The target is a phage protein with this sequence: MNDVLEQRLAAKKRDLENQQEYFRIDMKNIEQSNYEDNAINALLYMKKLKTEIAELELVMQLKNTNEL

The starting antibody Fv, numbered sequentially along each chain, is: VH: QVQLQESGPGLVKPSETLSLTCTVSGGSVTDSKYDNGWIRQPPGKGLEWIGSILGKERERYNPSLKSRVTISVDTSKNQFSLKMNSMTAADTAVYYCAREQRSYYYPDQPNPWPQFFYWGQGTLVTVSS VL: QSALTQPPSVSGAPGQRVAISCTGSSAIPLDENGVHWYQQLPRTAPKLLIYGNDKRASGVPDRFSGSQSGTSASLVITGLQPEDEADYFCQSLDYESYQVVFGTGTKVTVL

Computed backbone of the complex, before any changes:
């Protein structure tokens, strides 16, 4: 169902926003001993989410222009 | 190693404000690996997330409670606190402070959601005239 | 609306196997999320047992295992012990509201 794809896309975008916020906070807290590991984790997560979002958007675009 | 301890009144009158404090020992309240949160459980019922705070930087709240809840941090005492306005009998519950561990990246696994590894012992708050 | 549904109770004799289901709704598609499990002994705080579907928290015996298949998740206790008598809660995320959601809870009784 197309509504399921839209729900999944919206959730991944919210999760991306959450990871971006964590990264912003990590960059403010460079004096914490684990700051680098926290920032790297957020960036890897953001990269994964951006890929997943792009794949979902492509699938939705193809369905809108062609029948599956 | 990390321990959490709730403190505050066990009895609150209707319409008044609940104030609870959680003292963190064995770690820093501002450790950015954890959001510090509050969860409640009415007697004989399930668990309800109230909200969480990361350091002094970011607050998240359950939308159904957001209008009357504030979570804050006192770094000098290594504590975080809950204020909940306009208490009613429906707010009678055991209140837990808990630490929410941030999601970690795993390339070949589902994105894990925050889990609550550290919990206080809980404090019963009764709302009664 | 959004709820993680669990059976209200399950029971077993010592040494037996019990399984607890956790079923999502359309708003909580468990095939995409991690599911966490908590044990709550009488009059105590919940304790993290399983995280990310199938990973045991530190100190948790290997007779506790978790899995996820389709739109539901399962906690299995093998070699059931008297001290396993407790309430068990699953937890995930509601995708529509981006909120932490706990399951309805299951009481495990050891016969």
């Amino acid at each position: 169902m197309n509504d399921v794809l839209e729900q999944r896309l919206a959730a991944k975008k919210r999760d991306l926003e959450n990871q971006q916020e964590y990264f912003r906070i990590d960059m403010k807290n460079i004096e914490q001993s684990n700051y680098e590991d926290n920032a790297i984790n957020a960036l890897l997560y953001m990269k994964k989410l951006k890929t997943e979002i792009a794949e979902l958007e492509l699938v939705m675009q193809l369905k809108n222009t062609n029948e599956l | 190693q990390v321990q959490l301890q709730e403190s505050g009144p066990g009895l609150v009158k209707p319409s008044e404000t609940l104030s609870l404090t959680c003292t963190v020992s064995g770690g820093s309240v501002t450790d950015s690996k954890y959001d510090n949160g509050w969860i409640r459980q009415p007697p004989g019922k399930g668990l309800e997330w109230i909200g969480s705070i990361l350091g002094k930087e970011r607050e998240r709240y359950n939308p159904s409670l957001k209008s009357r809840v504030t979570i804050s941090v006192d770094t000098s005492k290594n504590q975080f606190s809950l204020k909940m306005n306009s208490m009613t009998a429906a707010d009678t519950a055991v209140y837990y402070c808990a630490r929410e561990q941030r999601s970690y990246y795993y390339p070949d696994q589902p994105n894990p959601w925050p889990q609550f590894f550290y919990w206080g012992q809980g404090t019963l708050v009764t709302v009664s005239s | 609306q959004s709820a993680l549904t669990q059976p209200p109770s399950v029971s077993g004799a010592p040494g037996q196997r019990v399984a607890i289901s956790c079923t999502g709704s359309s708003a909580i598609p468990l095939d995409e999320n991690g599911v966490h499990w908590y044990q709550q002994l009488p009059r105590t705080a919940p304790k993290l047992l399983i995280y990310g579907n199938d990973k045991r928290a530190s100190g948790v015996p290997d007779r506790f295992s978790g899995s996820q298949s389709g739109t539901s998740a399962s906690l299995v206790i093998t070699g059931l012990q008297p001290e396993d008598e407790a309430d068990y809660f699953c937890q995930s995320l509601d995708y529509e509201s981006y909120q932490v959601v706990f399951g309805t809870g299951t009481k495990v009784t050891v016969l």

All structures and binding effects here are computed predictions, not measurements.

## Light 96

Is changing light glutamate 96 to leucine predicted to enhance binding, weaken it or leave it alone? It is about neutral. In CDR-L3, leucine loses glutamate's hydrogen bond to target Gln7 but keeps the backbone bond to Arg14, so the Gln7 bond appears dispensable. The starting design remains the parent sequence.

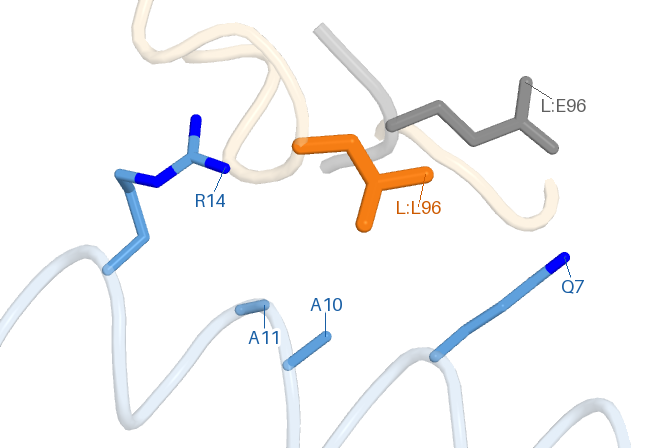
Light glutamate 96 to leucine near target Gln7 and Arg14, with the old side chain gray, the new orange and target residues blue. The close-ups each come from a single predicted structure, whose polar contacts are dashed; the discussion ignores those that don't recur across predictions.

## Heavy 105 and light 31

Does changing heavy tyrosine 105 to leucine and light aspartate 31 to tryptophan reduce predicted binding? Yes, it does. Tyr105 in CDR-H3 lies against target Leu44, Tyr45 and Lys48, while light Asp31 pairs with target Arg8. Losing either the ring or the charge could matter, but the variant cannot be placed reliably.

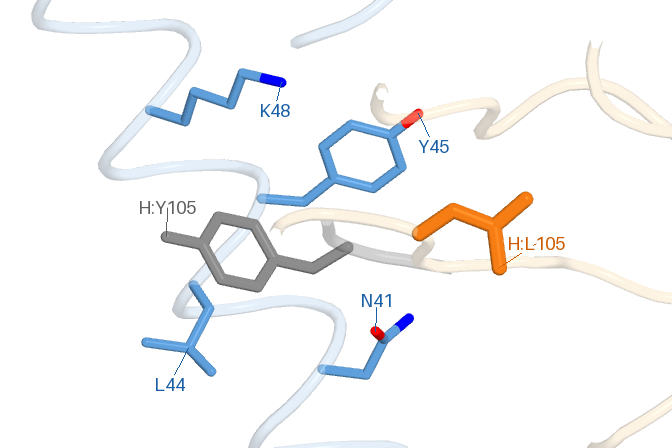
Heavy tyrosine 105 to leucine, overlaid on the parent's pose, with target Leu44, Tyr45 and Lys48.

## Heavy 102 and 105

How does a variant changing heavy arginine 102 to histidine and heavy tyrosine 105 to serine fare? It is predicted to fare worse. Arg102 in CDR-H3 rests on target Tyr22 and forms a salt bridge with Asp26. Histidine is shorter and mostly uncharged, and serine lacks tyrosine's broad surface. Either could explain the loss, and the new pose is uncertain.

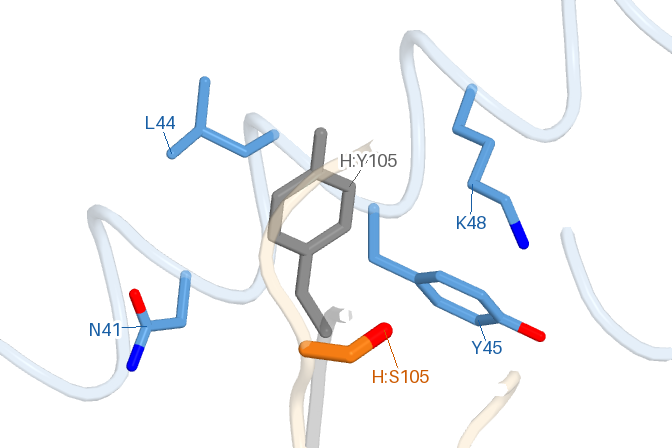
Heavy tyrosine 105 to serine beside target Leu44, Tyr45 and Lys48.

## Heavy 32 and 58

Is changing heavy serine 32 to asparagine and heavy arginine 58 to proline likely to hurt? Yes, the prediction worsens. Ser32 in CDR-H1 hydrogen-bonds to target Gln32 and Asn38. Arg58 in CDR-H2 bonds to target Asn18 and Tyr22 and lies along Glu21. Proline lacks that reach and constrains the backbone, but no dependable pose emerges, and asparagine may share the blame.

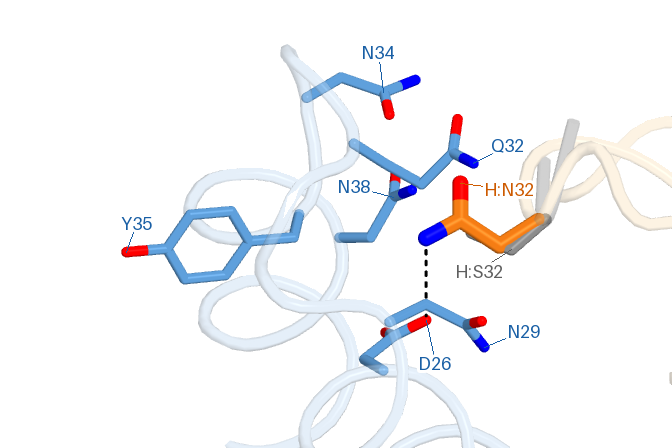
Heavy serine 32 to asparagine near target Gln32 and Asn38.

## Heavy 102

Is changing only heavy arginine 102 to threonine favorable, neutral or detrimental? It is predicted to be detrimental. The variant's contacts are unresolved, but a short, uncharged side chain probably cannot both cover target Tyr22 and pair with Asp26.

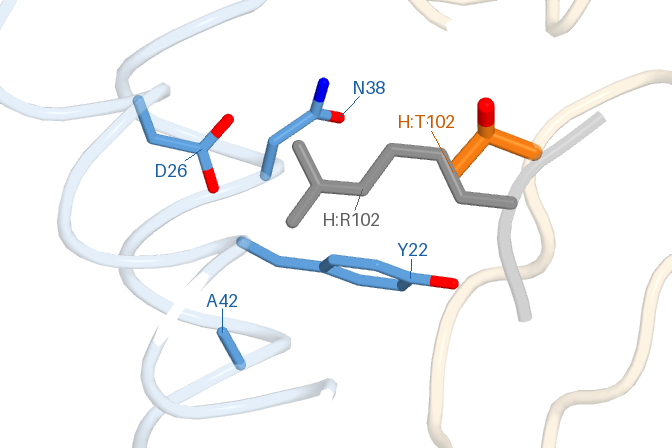
Heavy arginine 102 to threonine near target Tyr22 and Asp26.

## Heavy 112 and light 32

Does changing heavy proline 112 to phenylalanine and light glutamate 32 to glutamine weaken modelled binding? Yes, it weakens it. Pro112 touches target Tyr45 and may help shape CDR-H3. Light Glu32 forms salt bridges with target Arg8 and Lys12, which neutral glutamine cannot make. The resulting pose is too uncertain to interpret, and either substitution could be responsible.

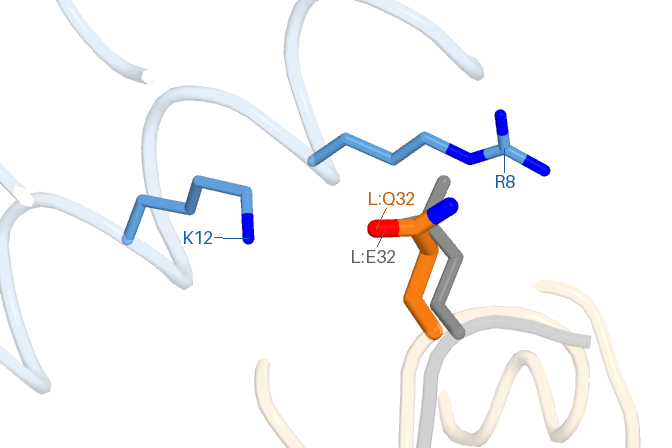
Light glutamate 32 to glutamine beside target Arg8 and Lys12.

## Light 95

How does changing light tyrosine 95 to arginine compare with the parent sequence? Predicted binding is about equal. In CDR-L3, tyrosine sits against target Arg8 and Ala11 and bonds to Arg14 through the backbone. Arginine instead forms a salt bridge with target Asp15 and a hydrogen bond to Tyr45, apparently an even trade. The parent sequence stays.

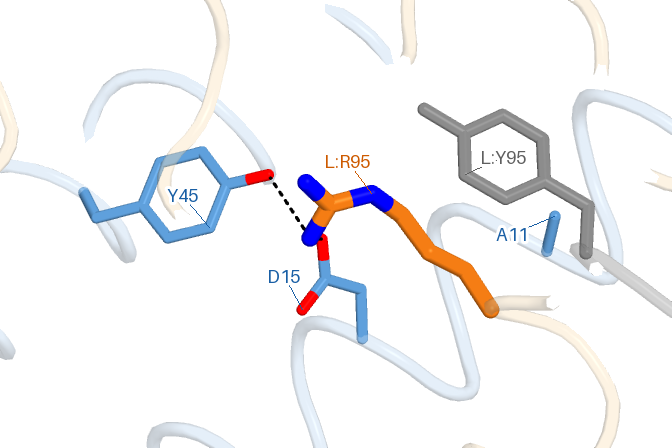
Light tyrosine 95 to arginine near target Ala11, Asp15 and Tyr45, with the old binder overlaid on the new pose.

## Heavy 58

Would changing heavy arginine 58 to isoleucine harm the interaction? Yes, it likely would. Isoleucine's side chain cannot hydrogen-bond to target Asn18 or Tyr22, and its short, branched shape may cover this stretch of helix poorly. No trustworthy pose is available to check this.

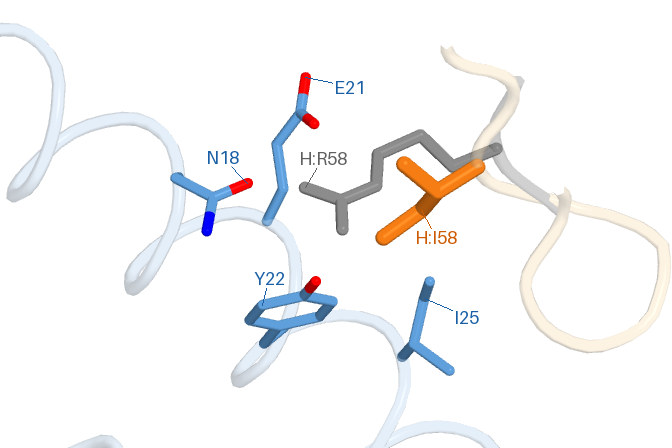
Heavy arginine 58 to isoleucine near target Asn18, Glu21 and Tyr22.

## Heavy 58 and 105

What is the predicted effect of changing heavy arginine 58 to serine and heavy tyrosine 105 to asparagine? It is detrimental. Both replacements are small and polar, plausibly leaving gaps at target Glu21 and Tyr22 and at Leu44, Tyr45 and Lys48. The variant's placement is uncertain, and the two effects cannot be separated.

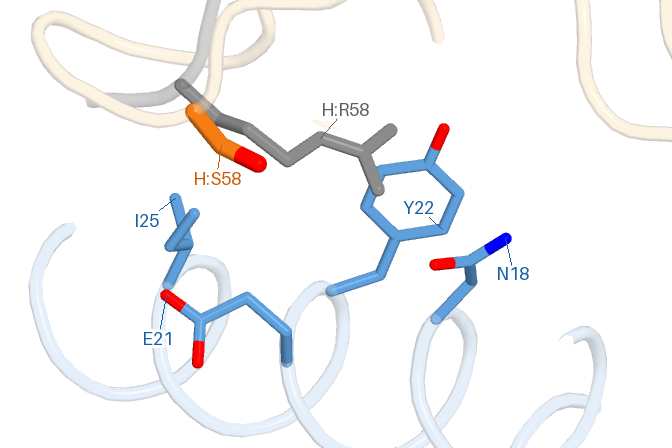
Heavy arginine 58 to serine near target Asn18, Glu21 and Tyr22.

## Heavy 102 and light 96

Does changing heavy arginine 102 to histidine and light glutamate 96 to glutamine lower predicted affinity? Yes, it lowers it. Histidine touches and hydrogen-bonds to target Tyr22, but the salt bridge to Asp26 disappears. Light Gln96 only grazes target Arg14, and heavy Glu57 comes near the like-charged target Glu21. The lost bridge is a reasonable suspect, given the threonine result, though this pair cannot prove it.

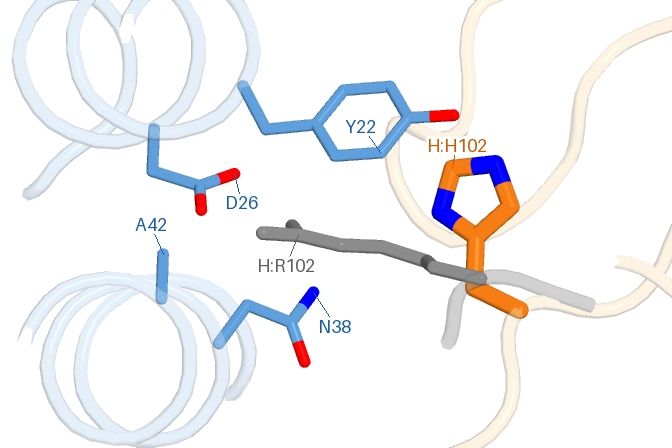
Heavy arginine 102 to histidine near target Tyr22 and Asp26.

## Heavy 58 and an aromatic ring

How does the variant with heavy arginine 58 changed to phenylalanine fare? About equally, by prediction. The ring lies against target Asn18 and Glu21 without arginine's hydrogen bonds, while heavy Ser32 picks up contacts with target Tyr35. Since isoleucine does worse, reach and surface area may matter more here than charge. The parent sequence keeps arginine.

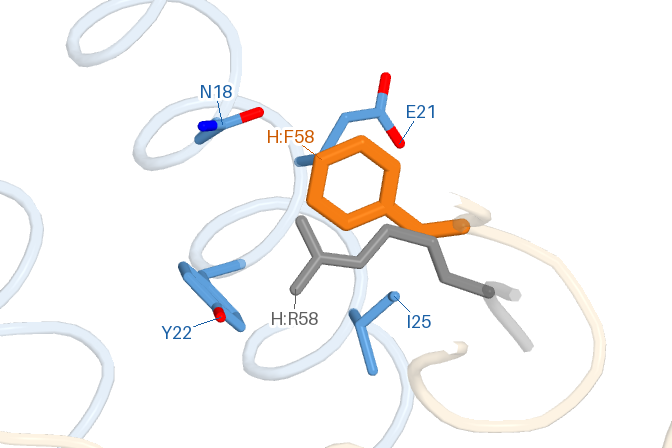
Heavy arginine 58 to phenylalanine beside target Asn18 and Glu21.

## Heavy 32 and light 95

Is changing heavy serine 32 to threonine and light tyrosine 95 to arginine likely to hurt? No, it is predicted to help, and this variant becomes the parent sequence.

Threonine keeps serine's bonds to target Gln32, loses the one to Asn38 and, with its extra methyl group, now nestles against Ile25 and Asn29. Light Arg95 again pairs with target Asp15, while heavy Arg102 and Tyr104 gain hydrogen bonds to target Asn38. Arg95 alone is neutral, which points to threonine or to the combination, but threonine is not tested alone.

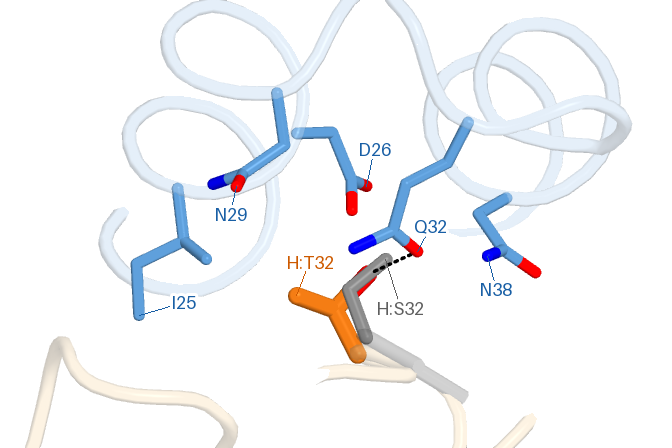
Heavy serine 32 to threonine among target Ile25, Asn29 and Gln32.

## Heavy 30 and 102

Is changing heavy threonine 30 to asparagine and heavy arginine 102 to isoleucine helpful, neutral or harmful? It is predicted to be very harmful, and no credible pose results. Thr30 makes a backbone bond to target Gln32. Arg102 now engages target Tyr22, Asp26 and Asn38, and isoleucine can supply neither its charge nor its side-chain hydrogen bonds. That fits the earlier losses at 102, although asparagine may contribute.

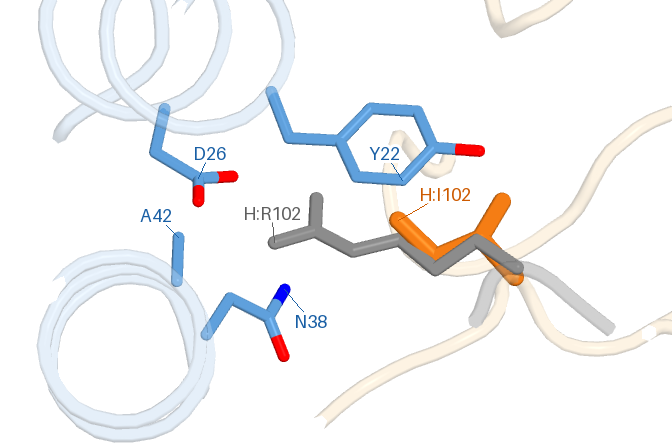
Heavy arginine 102 to isoleucine near target Tyr22, Asp26 and Asn38.

## Light 54

Does changing light aspartate 54 to serine reduce binding? No, predicted binding holds. Neither residue at this CDR-L2 position makes lasting contact with the target, which probably explains the indifference. The substitution is not kept.

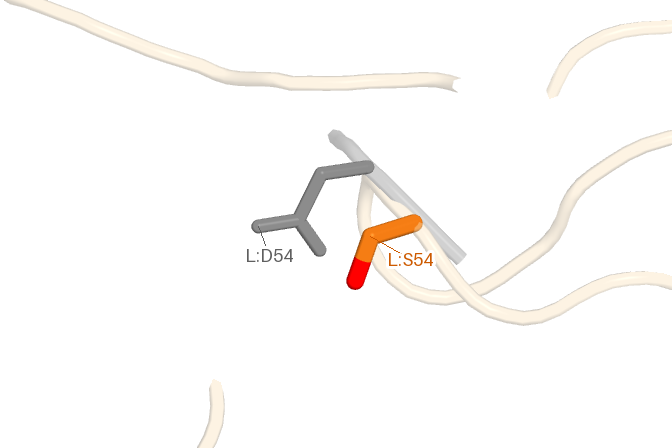
Light aspartate 54 to serine, with no target residue close enough to draw.

## Heavy 35

How does changing heavy aspartate 35 to tyrosine compare with the parent sequence? It is predicted to fare far better, and it is carried forward.

In the parent sequence, this CDR-H1 aspartate only brushes target Tyr22. Tyrosine both packs against that ring and hydrogen-bonds to it, so its longer, aromatic side chain probably fills underused space. The surroundings adjust too. Heavy Asp31 gains a bond to target Asn34 and light Arg95 a backbone bond to target Arg14, while heavy Thr30, Thr32 and Leu54 lose contact with target Gln32, Asn29 and Ile25, respectively.

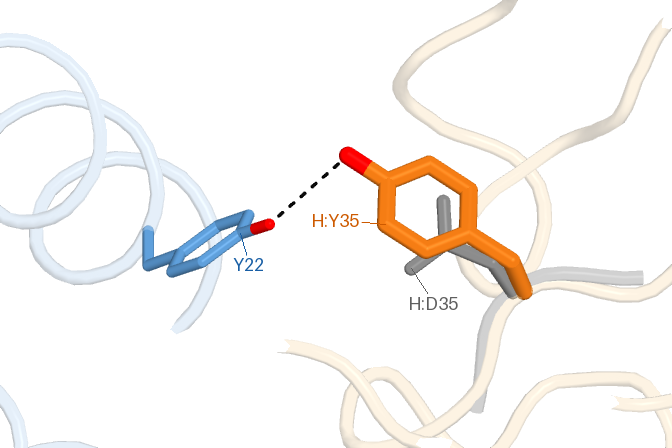
Heavy aspartate 35 to tyrosine beside target Tyr22.

## Heavy 110

Would changing heavy proline 110 to glycine damage the interaction? No, it probably stays the same. This CDR-H3 proline is at the fringe of target Lys48, and glycine makes no steady contact, so there seems little to lose. The parent sequence is retained.

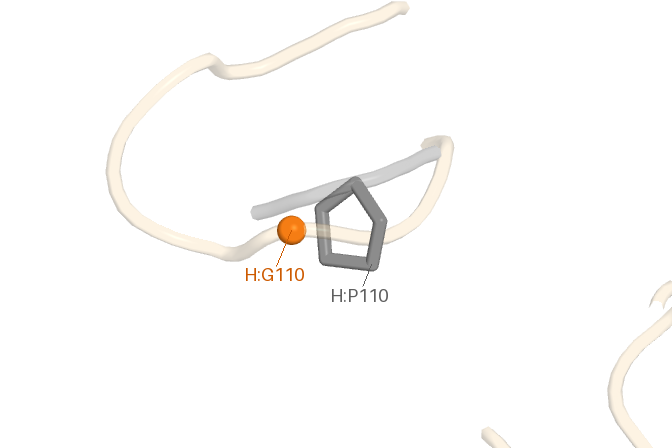
Heavy proline 110 to glycine, with the old binder overlaid on the new pose and no target residue close enough to draw.

## What the target favors

The best design changes heavy serine 32 to threonine, heavy aspartate 35 to tyrosine and light tyrosine 95 to arginine. It is predicted to bind far better than the start, with moderate confidence in the modelled interface.

Its sequence is: VH: QVQLQESGPGLVKPSETLSLTCTVSGGSVTDTKYYNGWIRQPPGKGLEWIGSILGKERERYNPSLKSRVTISVDTSKNQFSLKMNSMTAADTAVYYCAREQRSYYYPDQPNPWPQFFYWGQGTLVTVSS VL: QSALTQPPSVSGAPGQRVAISCTGSSAIPLDENGVHWYQQLPRTAPKLLIYGNDKRASGVPDRFSGSQSGTSASLVITGLQPEDEADYFCQSLDRESYQVVFGTGTKVTVL

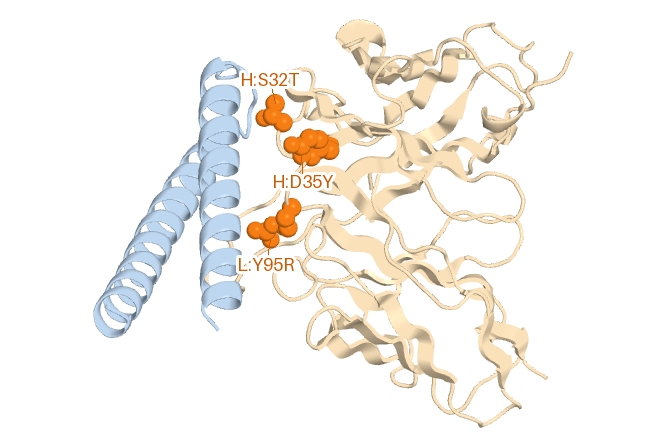
The final complex, with the target pale blue, the binder pale orange and the substituted side chains as orange spheres.

The predictions favor surrounding target Tyr22 with large side chains: a tyrosine at heavy 35 that packs and hydrogen-bonds, and an arginine at heavy 102 that also reaches target Asp26. Heavy 58 appears to need a long or broad side chain along target Asn18 and Glu21, either arginine or phenylalanine. Threonine at heavy 32, against target Ile25 and Gln32, is favored together with arginine at light 95, opposite target Asp15.

On weaker evidence, from paired substitutions only, the predictions favor keeping heavy Tyr105 and Pro112 against target Tyr45, and acidic residues at light 31 and 32, near target Arg8. Light 54, light 96 and heavy 110 each tolerate a substitution without gain. The clearest things to avoid are a shorter, uncharged residue at heavy 102 and a small or branched one at heavy 58.